# A nanobody against a Streptomyces peptidoglycan-binding protein

The target was a peptidoglycan-binding protein from an unclassified Streptomyces, possibly a single domain of it.

Target sequence: MLSVGSRGPDVVDLQQRLQGIGLYTGAADGYFDVSLQTALRRYQTARNIPQEDGAYGPLTRVVLTAETG

Starting nanobody, numbered sequentially along the chain: QVQLQESGGGLVQAGGSLRLSCAASEHTSSTDGDGWFRQAPGKEREFVAAILRSNDGAYYADSVKGRFTISRDNAKRTQYLQMSSLKPEDTAVYYCAAFIFYKYGSFLGVEFYWGQGTQVTVSS

Predicted complex (target, then binder):
Amino acid sequence: MLSVGSRGPDVVDLQQRLQGIGLYTGAADGYFDVSLQTALRRYQTARNIPQEDGAYGPLTRVVLTAETG
Amino acid sequence: QVQLQESGGGLVQAGGSLRLSCAASEHTSSTDGDGWFRQAPGKEREFVAAILRSNDGAYYADSVKGRFTISRDNAKRTQYLQMSSLKPEDTAVYYCAAFIFYKYGSFLGVEFYWGQGTQVTVSS
């Protein structure tokens, strides 16, 4: 599970996927900051994901991966 | 409505292997993915593995990557979880799942269907 303070290539992948659907406007720099958390919360609300509020866990990963390929 | 039936659970020694099966009670081409979750006593249900219909991609929790393999046989409406190099911390009730994405206006939501669970116990 990724959350604020996480770093690395999995964070880059998340940032790029949210950029691709227009929800994240920051850099894909591999650092999970509050702006990424905000974008992720918007995604989770918009897709009715019932858990993981602001954190990138397996439910959000499955849905985002299915949506963005 | 999808109904799921797990089988293949049991007692196995550490380092051993076990294959779980999950059969759907009726055909559904509407599922968008299949997966496995597990729940150890006193813990929340956690993701183990999923296989997506859209890209046939398999996804694993870090704790099982390299040891577990998910697969499916669409003709038999069955998915499998091959577990190897089992550890005592893999002890849990394993639930198979199916999930369907649905649209409501401009929103995409997810619906999960769950099996009843099968116990896997790994002794040291």

All structures and outcomes here came from comparing computed models, and none was measured.

## The CDR2 and CDR3 loops

In round 1, Ala50Gly/Tyr59Phe was predicted to be neutral for binding. These substitutions removed a methyl and a hydroxyl from the binder's CDR2. Neither version could be placed reliably on the target, so little could be learned, and the starting design remained the parent.

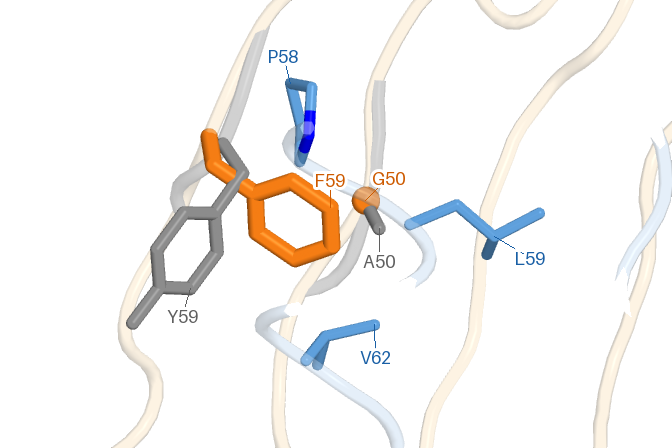
Ala50Gly/Tyr59Phe near target Pro58, Leu59 and Val62, with the old binder overlaid on the new pose (old side chains gray, new ones orange, target residues blue). Only one of the repeated predictions is pictured each time, with dashes for its possible hydrogen bonds; the text goes by what most predictions agree on, which may be fewer bonds.

In round 2, Phe99Leu seemed to do nothing for predicted binding. The smaller CDR3 side chain grazed target Val62, but this faint contact brought no advantage over the unplaced parent.

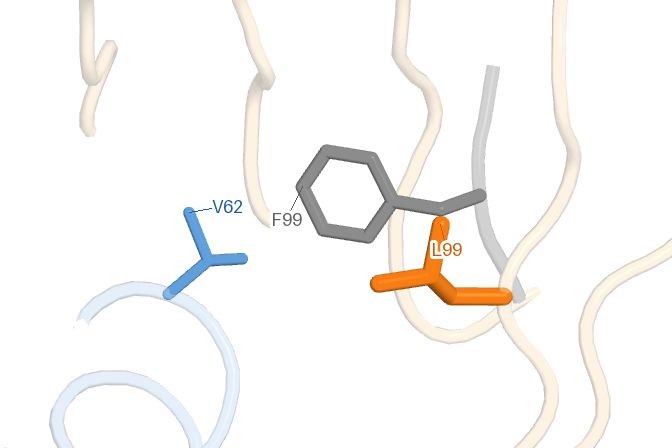
Phe99Leu beside target Val62.

My read on round 3's Gly109Ser was a probable gain in predicted affinity, and it became the parent. The binder now had a defined pose, with Ser109 in CDR3 brushing target Ala46 and Asn48. Such light contact hardly explained the gain; replacing flexible glycine may have steadied the loop.

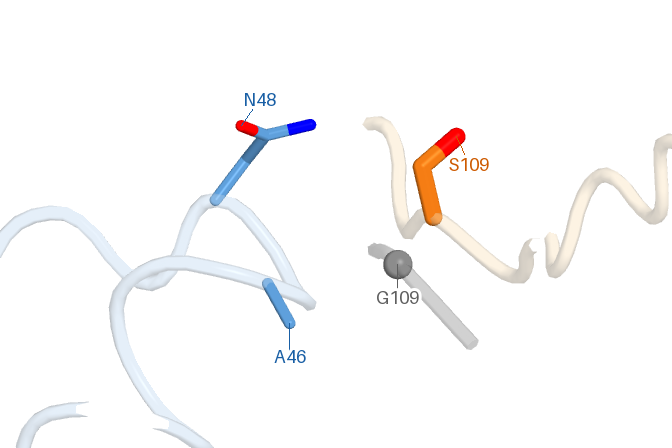
Gly109Ser near target Ala46 and Asn48, with the old binder overlaid on the new pose.

In round 4, Tyr59Leu left affinity unaltered in silico and was not kept. Binder Tyr59 had rested against target Val62, whereas leucine made no lasting contact. The backbone hydrogen bond linking binder Arg45 and target Gln51 also disappeared, so both interactions looked dispensable.

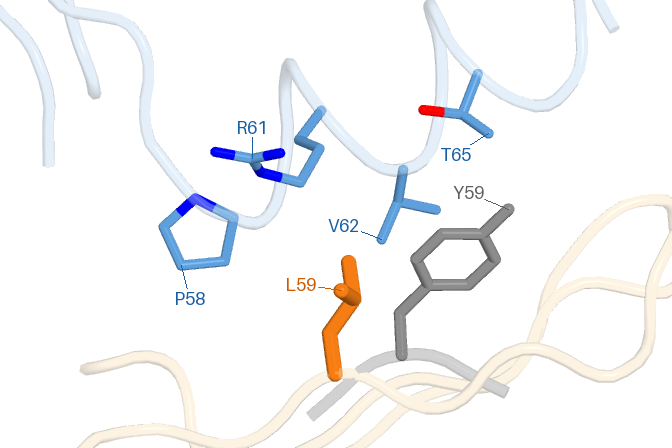
Tyr59Leu near target Pro58, Arg61, Val62 and Thr65.

## Around target Arg47, and outlying loop positions

In round 5, Val110Gln/Phe112Val was predicted to be strongly detrimental. In the parent's CDR3, Val110 lay against target Arg47, and Phe112 covered target Pro50 and Leu59. The variant had no dependable pose. Adding polarity and removing a ring could each have spoiled these nonpolar contacts, and the pairing left the cause open.

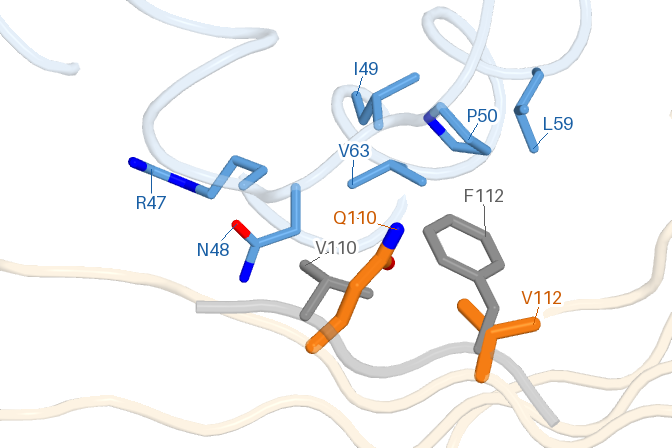
Val110Gln/Phe112Val overlaid on the parent's pose, near target Arg47, Asn48, Ile49, Pro50, Leu59 and Val63.

Round 6's Leu108Phe/Val110Leu seemed to make no difference to predicted binding. Phe108 kept leucine's contacts with target Arg47 and Glu67 and added a backbone hydrogen bond to Arg47. Leu110 paired its backbone with that of Arg47 and leaned on target Val63. Larger hydrophobic residues evidently fitted, but the parent stayed.

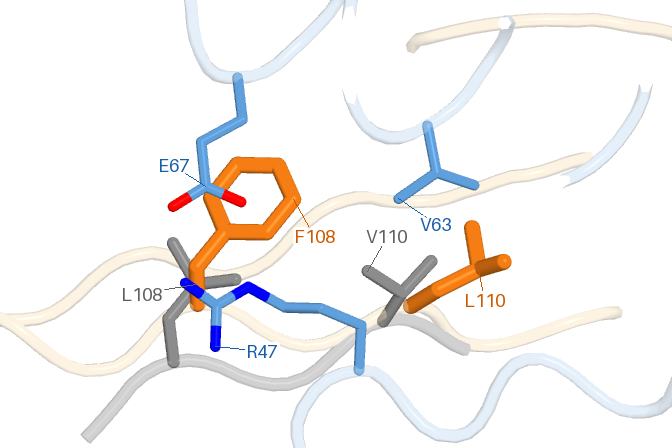
Leu108Phe/Val110Leu beside target Arg47, Val63 and Glu67.

For Asp34Asn/Asn55Asp in round 7, my read was a probable loss in predicted affinity. Neither binder residue, in CDR1 and CDR2 respectively, had consistently touched the target, yet the pose became uncertain. Contacts did not explain this; moving a negative charge may have disturbed the loops.

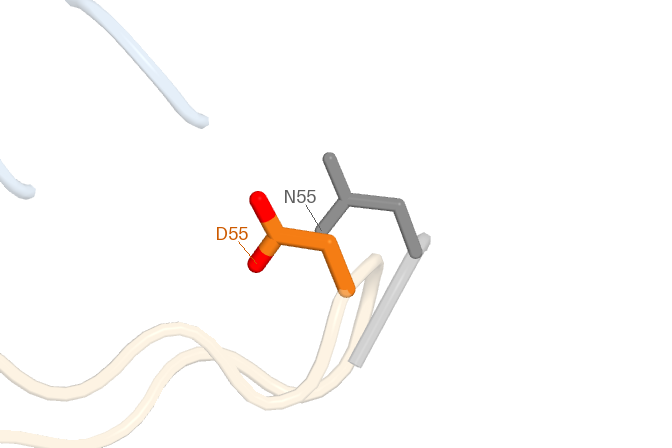
Asn55Asp, with no target residue near enough to show.

In round 8, Leu108Met was not expected to alter affinity, and the parent was retained. Methionine preserved the contacts with target Arg47 and Glu67 and gained a backbone hydrogen bond to Arg47, while binder Val110 gained one to target Asn48. Again, extra hydrogen bonds did not mean a better design.

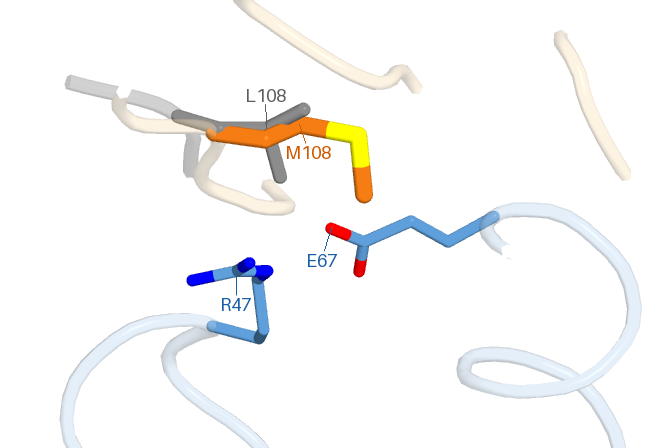
Leu108Met beside target Arg47 and Glu67.

In round 9, Leu108Gly/Val110Ile was predicted to be neutral. Gly108 only skimmed target Ala46 and Arg47, Ile110 maintained valine's contact with Arg47, and binder Phe101 slipped off target Ala66. The side chain at 108 therefore seemed to matter little, unless isoleucine compensated. The pair was not kept.

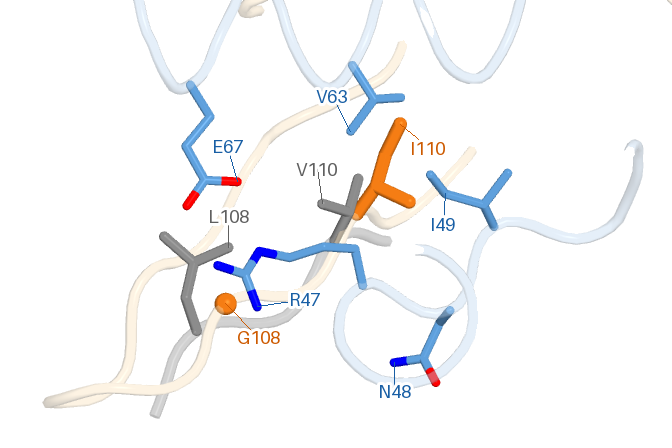
Leu108Gly/Val110Ile near target Arg47, Asn48, Ile49, Val63 and Glu67.

## The helix face at target Val62 and Ala66

Round 10's Ala50Ser seemed to hurt predicted binding. The methyl of binder Ala50 had nestled against target Val62, and with serine the binder could no longer be placed reliably. A hydroxyl pressed against valine would give up water without finding a hydrogen-bond partner, a plausible reason for the loss.

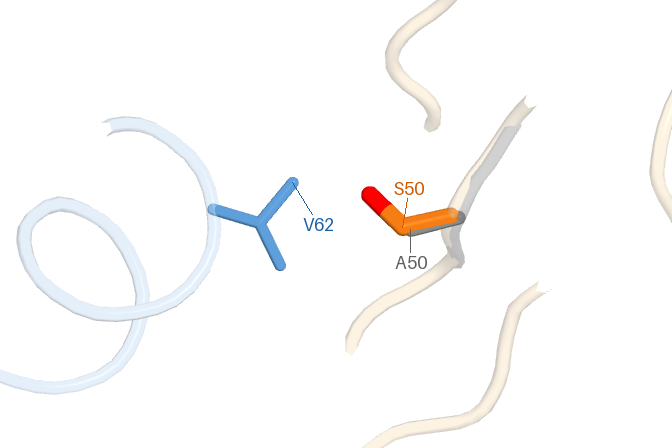
Ala50Ser overlaid on the parent's pose, beside target Val62.

My read on round 11's Phe101Trp was a probable drop in predicted affinity. Phe101 in CDR3 had lain over target Ala66, whose short side chain lets a ring approach the helix closely. Tryptophan left the pose in doubt, perhaps because its larger ring did not fit.

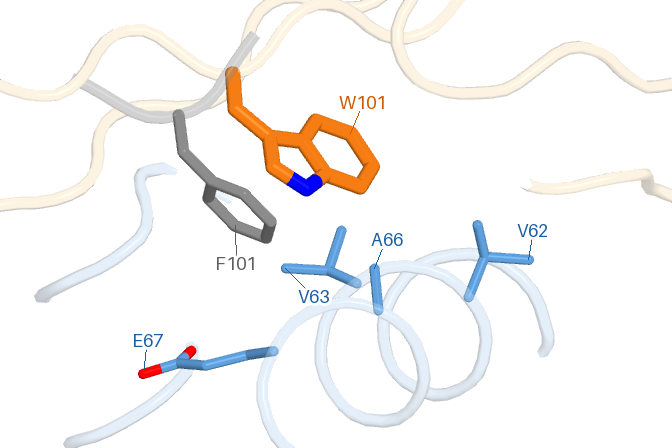
Phe101Trp near target Val62, Val63, Ala66 and Glu67.

## CDR3 beside target Ala46 and Asn48

In round 12, Ser109Gln did not shift affinity in silico and was set aside. Glutamine lost serine's light contacts with target Ala46 and Asn48. Binder Phe112 also moved from target Pro50 and Leu59 to Asn48, at no apparent cost.

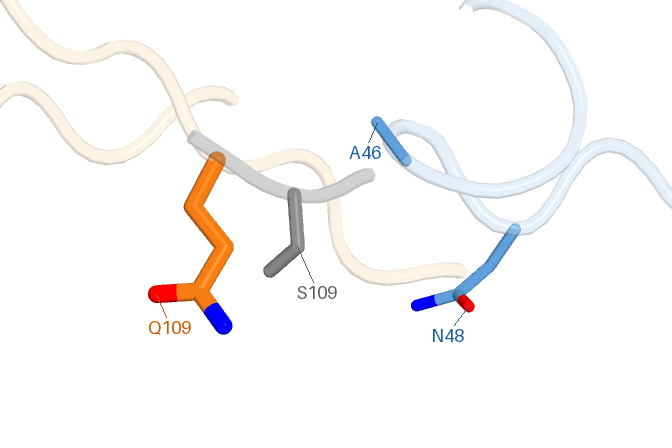
Ser109Gln near target Ala46 and Asn48.

In round 13, Ser109Arg was predicted to be neutral, leaving the parent unchanged. Arginine merely brushed target Ala46, Arg47 and Asn48. Serine, glutamine and arginine performing alike supported the idea that round 3's gain came from losing glycine's flexibility.

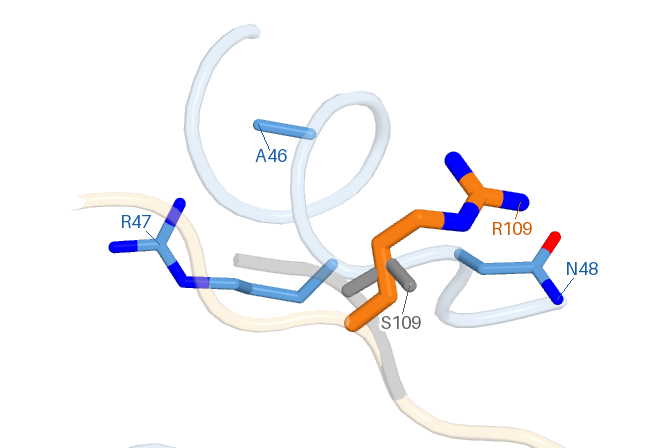
Ser109Arg near target Ala46, Arg47 and Asn48.

## CDR1, the end of CDR3 and position 59

Round 14's Asp32Phe seemed to help predicted binding greatly, and it became the parent. Asp32 in CDR1 had made no sustained contact, whereas phenylalanine settled onto target Val63 and Ala66. A ring can shield these nonpolar residues from water, a job that suits a charged carboxylate poorly.

Binder Phe99 also reached target Leu59, and binder Val110 gained a backbone hydrogen bond to target Asn48, although the bond between binder Arg45 and target Gln51 was lost.

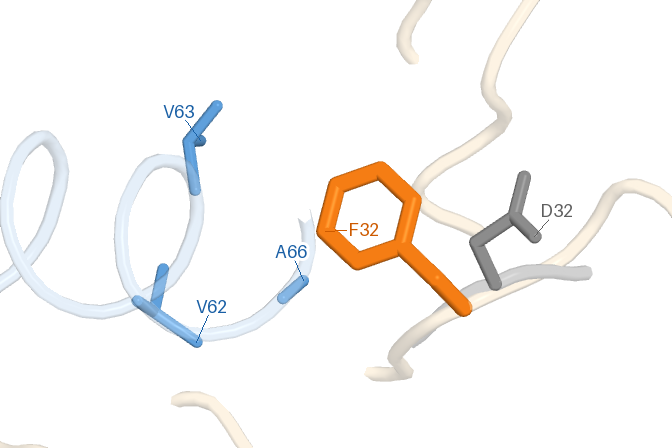
Asp32Phe beside target Val62, Val63 and Ala66.

For Ser109Asn/Val110Tyr in round 15, my read was a large loss in predicted affinity. Ser109 had by now formed a hydrogen bond to target Asn48, which Asn109 only grazed. Tyr110 kept valine's contacts, reached target Val63 and Glu67, and hydrogen-bonded to Glu67.

However, binder Leu52 left target Thr65, and binder Phe101 left Ala66 and Glu67. The bulky tyrosine may have pried the binder off the helix, though neither substitution was tested alone.

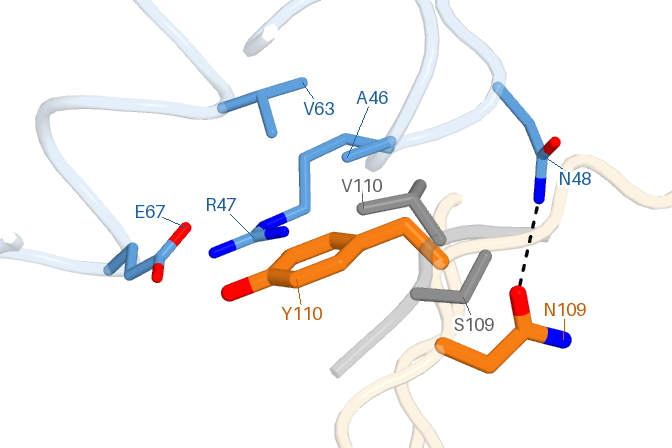
Ser109Asn/Val110Tyr near target Ala46, Arg47, Asn48, Val63 and Glu67.

In round 16, Gly33Ala/Phe112Tyr raised affinity in silico and became the parent. Ala33 in CDR1 lightly touched target Val62, where glycine had made no regular contact. Tyr112 kept phenylalanine's contact with target Pro50 and exchanged Leu59 for Asn48, hydrogen-bonding to that residue's backbone. Tyrosine suits a loop offering both nonpolar surface and polar backbone, but alanine might equally have helped by stiffening CDR1.

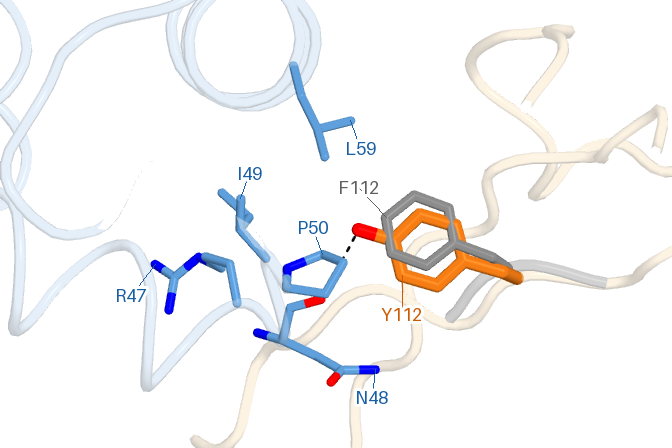
Phe112Tyr near target Arg47, Asn48, Ile49, Pro50 and Leu59.

In round 17, Tyr59Phe/Tyr112Ser was predicted to be severely detrimental. Binder Phe59 retained tyrosine's contacts with target Arg61 and Val62 and added Thr65, but Ser112 lost hold of target Asn48 and Pro50. Elsewhere, binder Phe47 lost its backbone hydrogen bond to target Gln51, Leu52 left target Val62, and Phe99 left target Leu59. Given the earlier tolerance at binder position 59, removing the ring at 112 was the likelier cause, though this was not isolated.

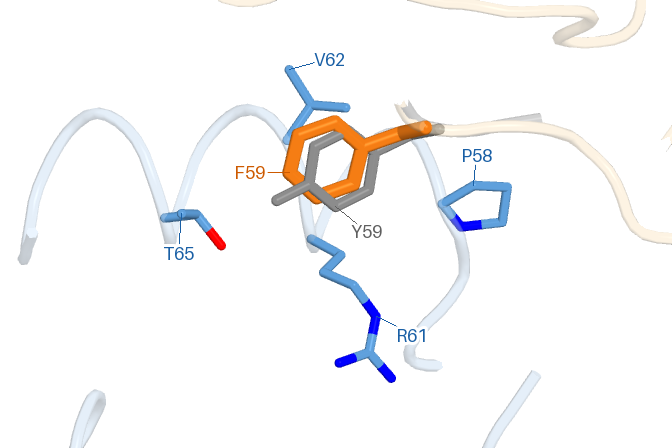
Tyr59Phe near target Pro58, Arg61, Val62 and Thr65.

Round 18's Phe32Ile seemed to leave predicted binding unchanged and was not adopted. Isoleucine kept the contact with target Ala66 but not Val63, while binder Val110 gained a backbone-to-backbone hydrogen bond with target Arg47. Position 32 thus appeared to need hydrophobic bulk rather than a ring specifically.

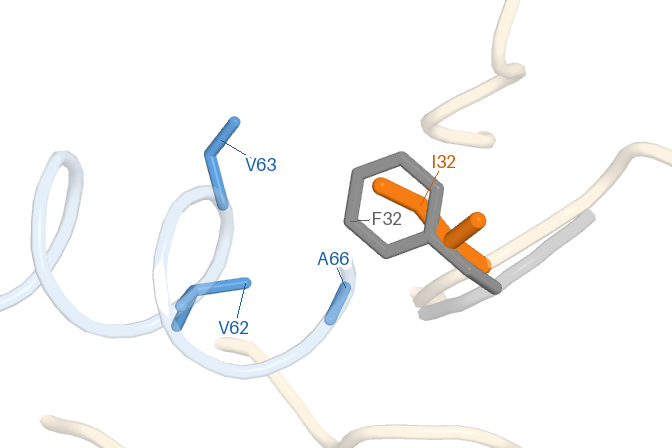
Phe32Ile beside target Val62, Val63 and Ala66.

## The interface as a whole

The best design was the round 16 parent, carrying Asp32Phe/Gly33Ala/Gly109Ser/Phe112Tyr. It had a confidently modelled interface and was predicted to bind far better than the start.

Final sequence: QVQLQESGGGLVQAGGSLRLSCAASEHTSSTFADGWFRQAPGKEREFVAAILRSNDGAYYADSVKGRFTISRDNAKRTQYLQMSSLKPEDTAVYYCAAFIFYKYGSFLSVEYYWGQGTQVTVSS

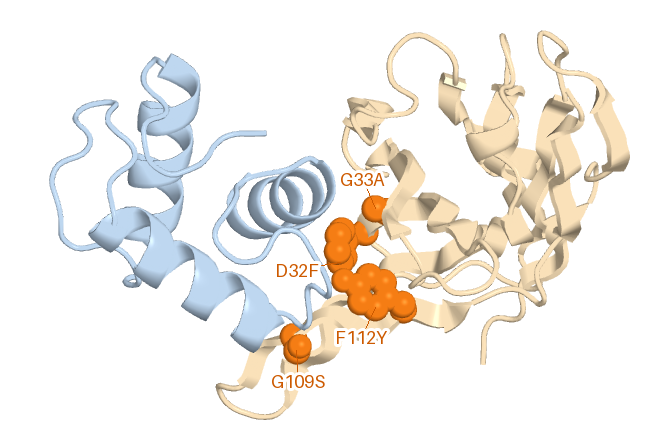
The final complex, with the target pale blue, the binder pale orange and the side chains that differ from the start as orange spheres.

The predictions favored hydrophobic cover for the target helix spanning Pro58 to Glu67. The clearest gain came from a sizeable nonpolar residue, phenylalanine or isoleucine, at binder position 32 over target Ala66. Small, nonpolar Ala50 suited target Val62, and Phe101 suited Ala66 and Glu67. Binder Phe37, Phe47, Leu52, Tyr59 and Phe99 completed this surface, although the first three were never varied.

Along target Ala46 to Pro50, the predictions favored a CDR3 with a non-glycine residue at 109, an aliphatic one at 110 and an aromatic one at 112, with Tyr112 best in combination with Ala33. Hydrogen bonds here mostly involved backbone atoms, and binder position 108 tolerated very different residues.

The models argued against serine at binder position 50 and tryptophan at 101. With less certainty, because they were tested in pairs, they also disfavored glutamine or tyrosine at 110, small residues at 112, and Asp34Asn/Asn55Asp. Added hydrogen bonds were no guarantee of a predicted gain, especially when cover of the helix was lost.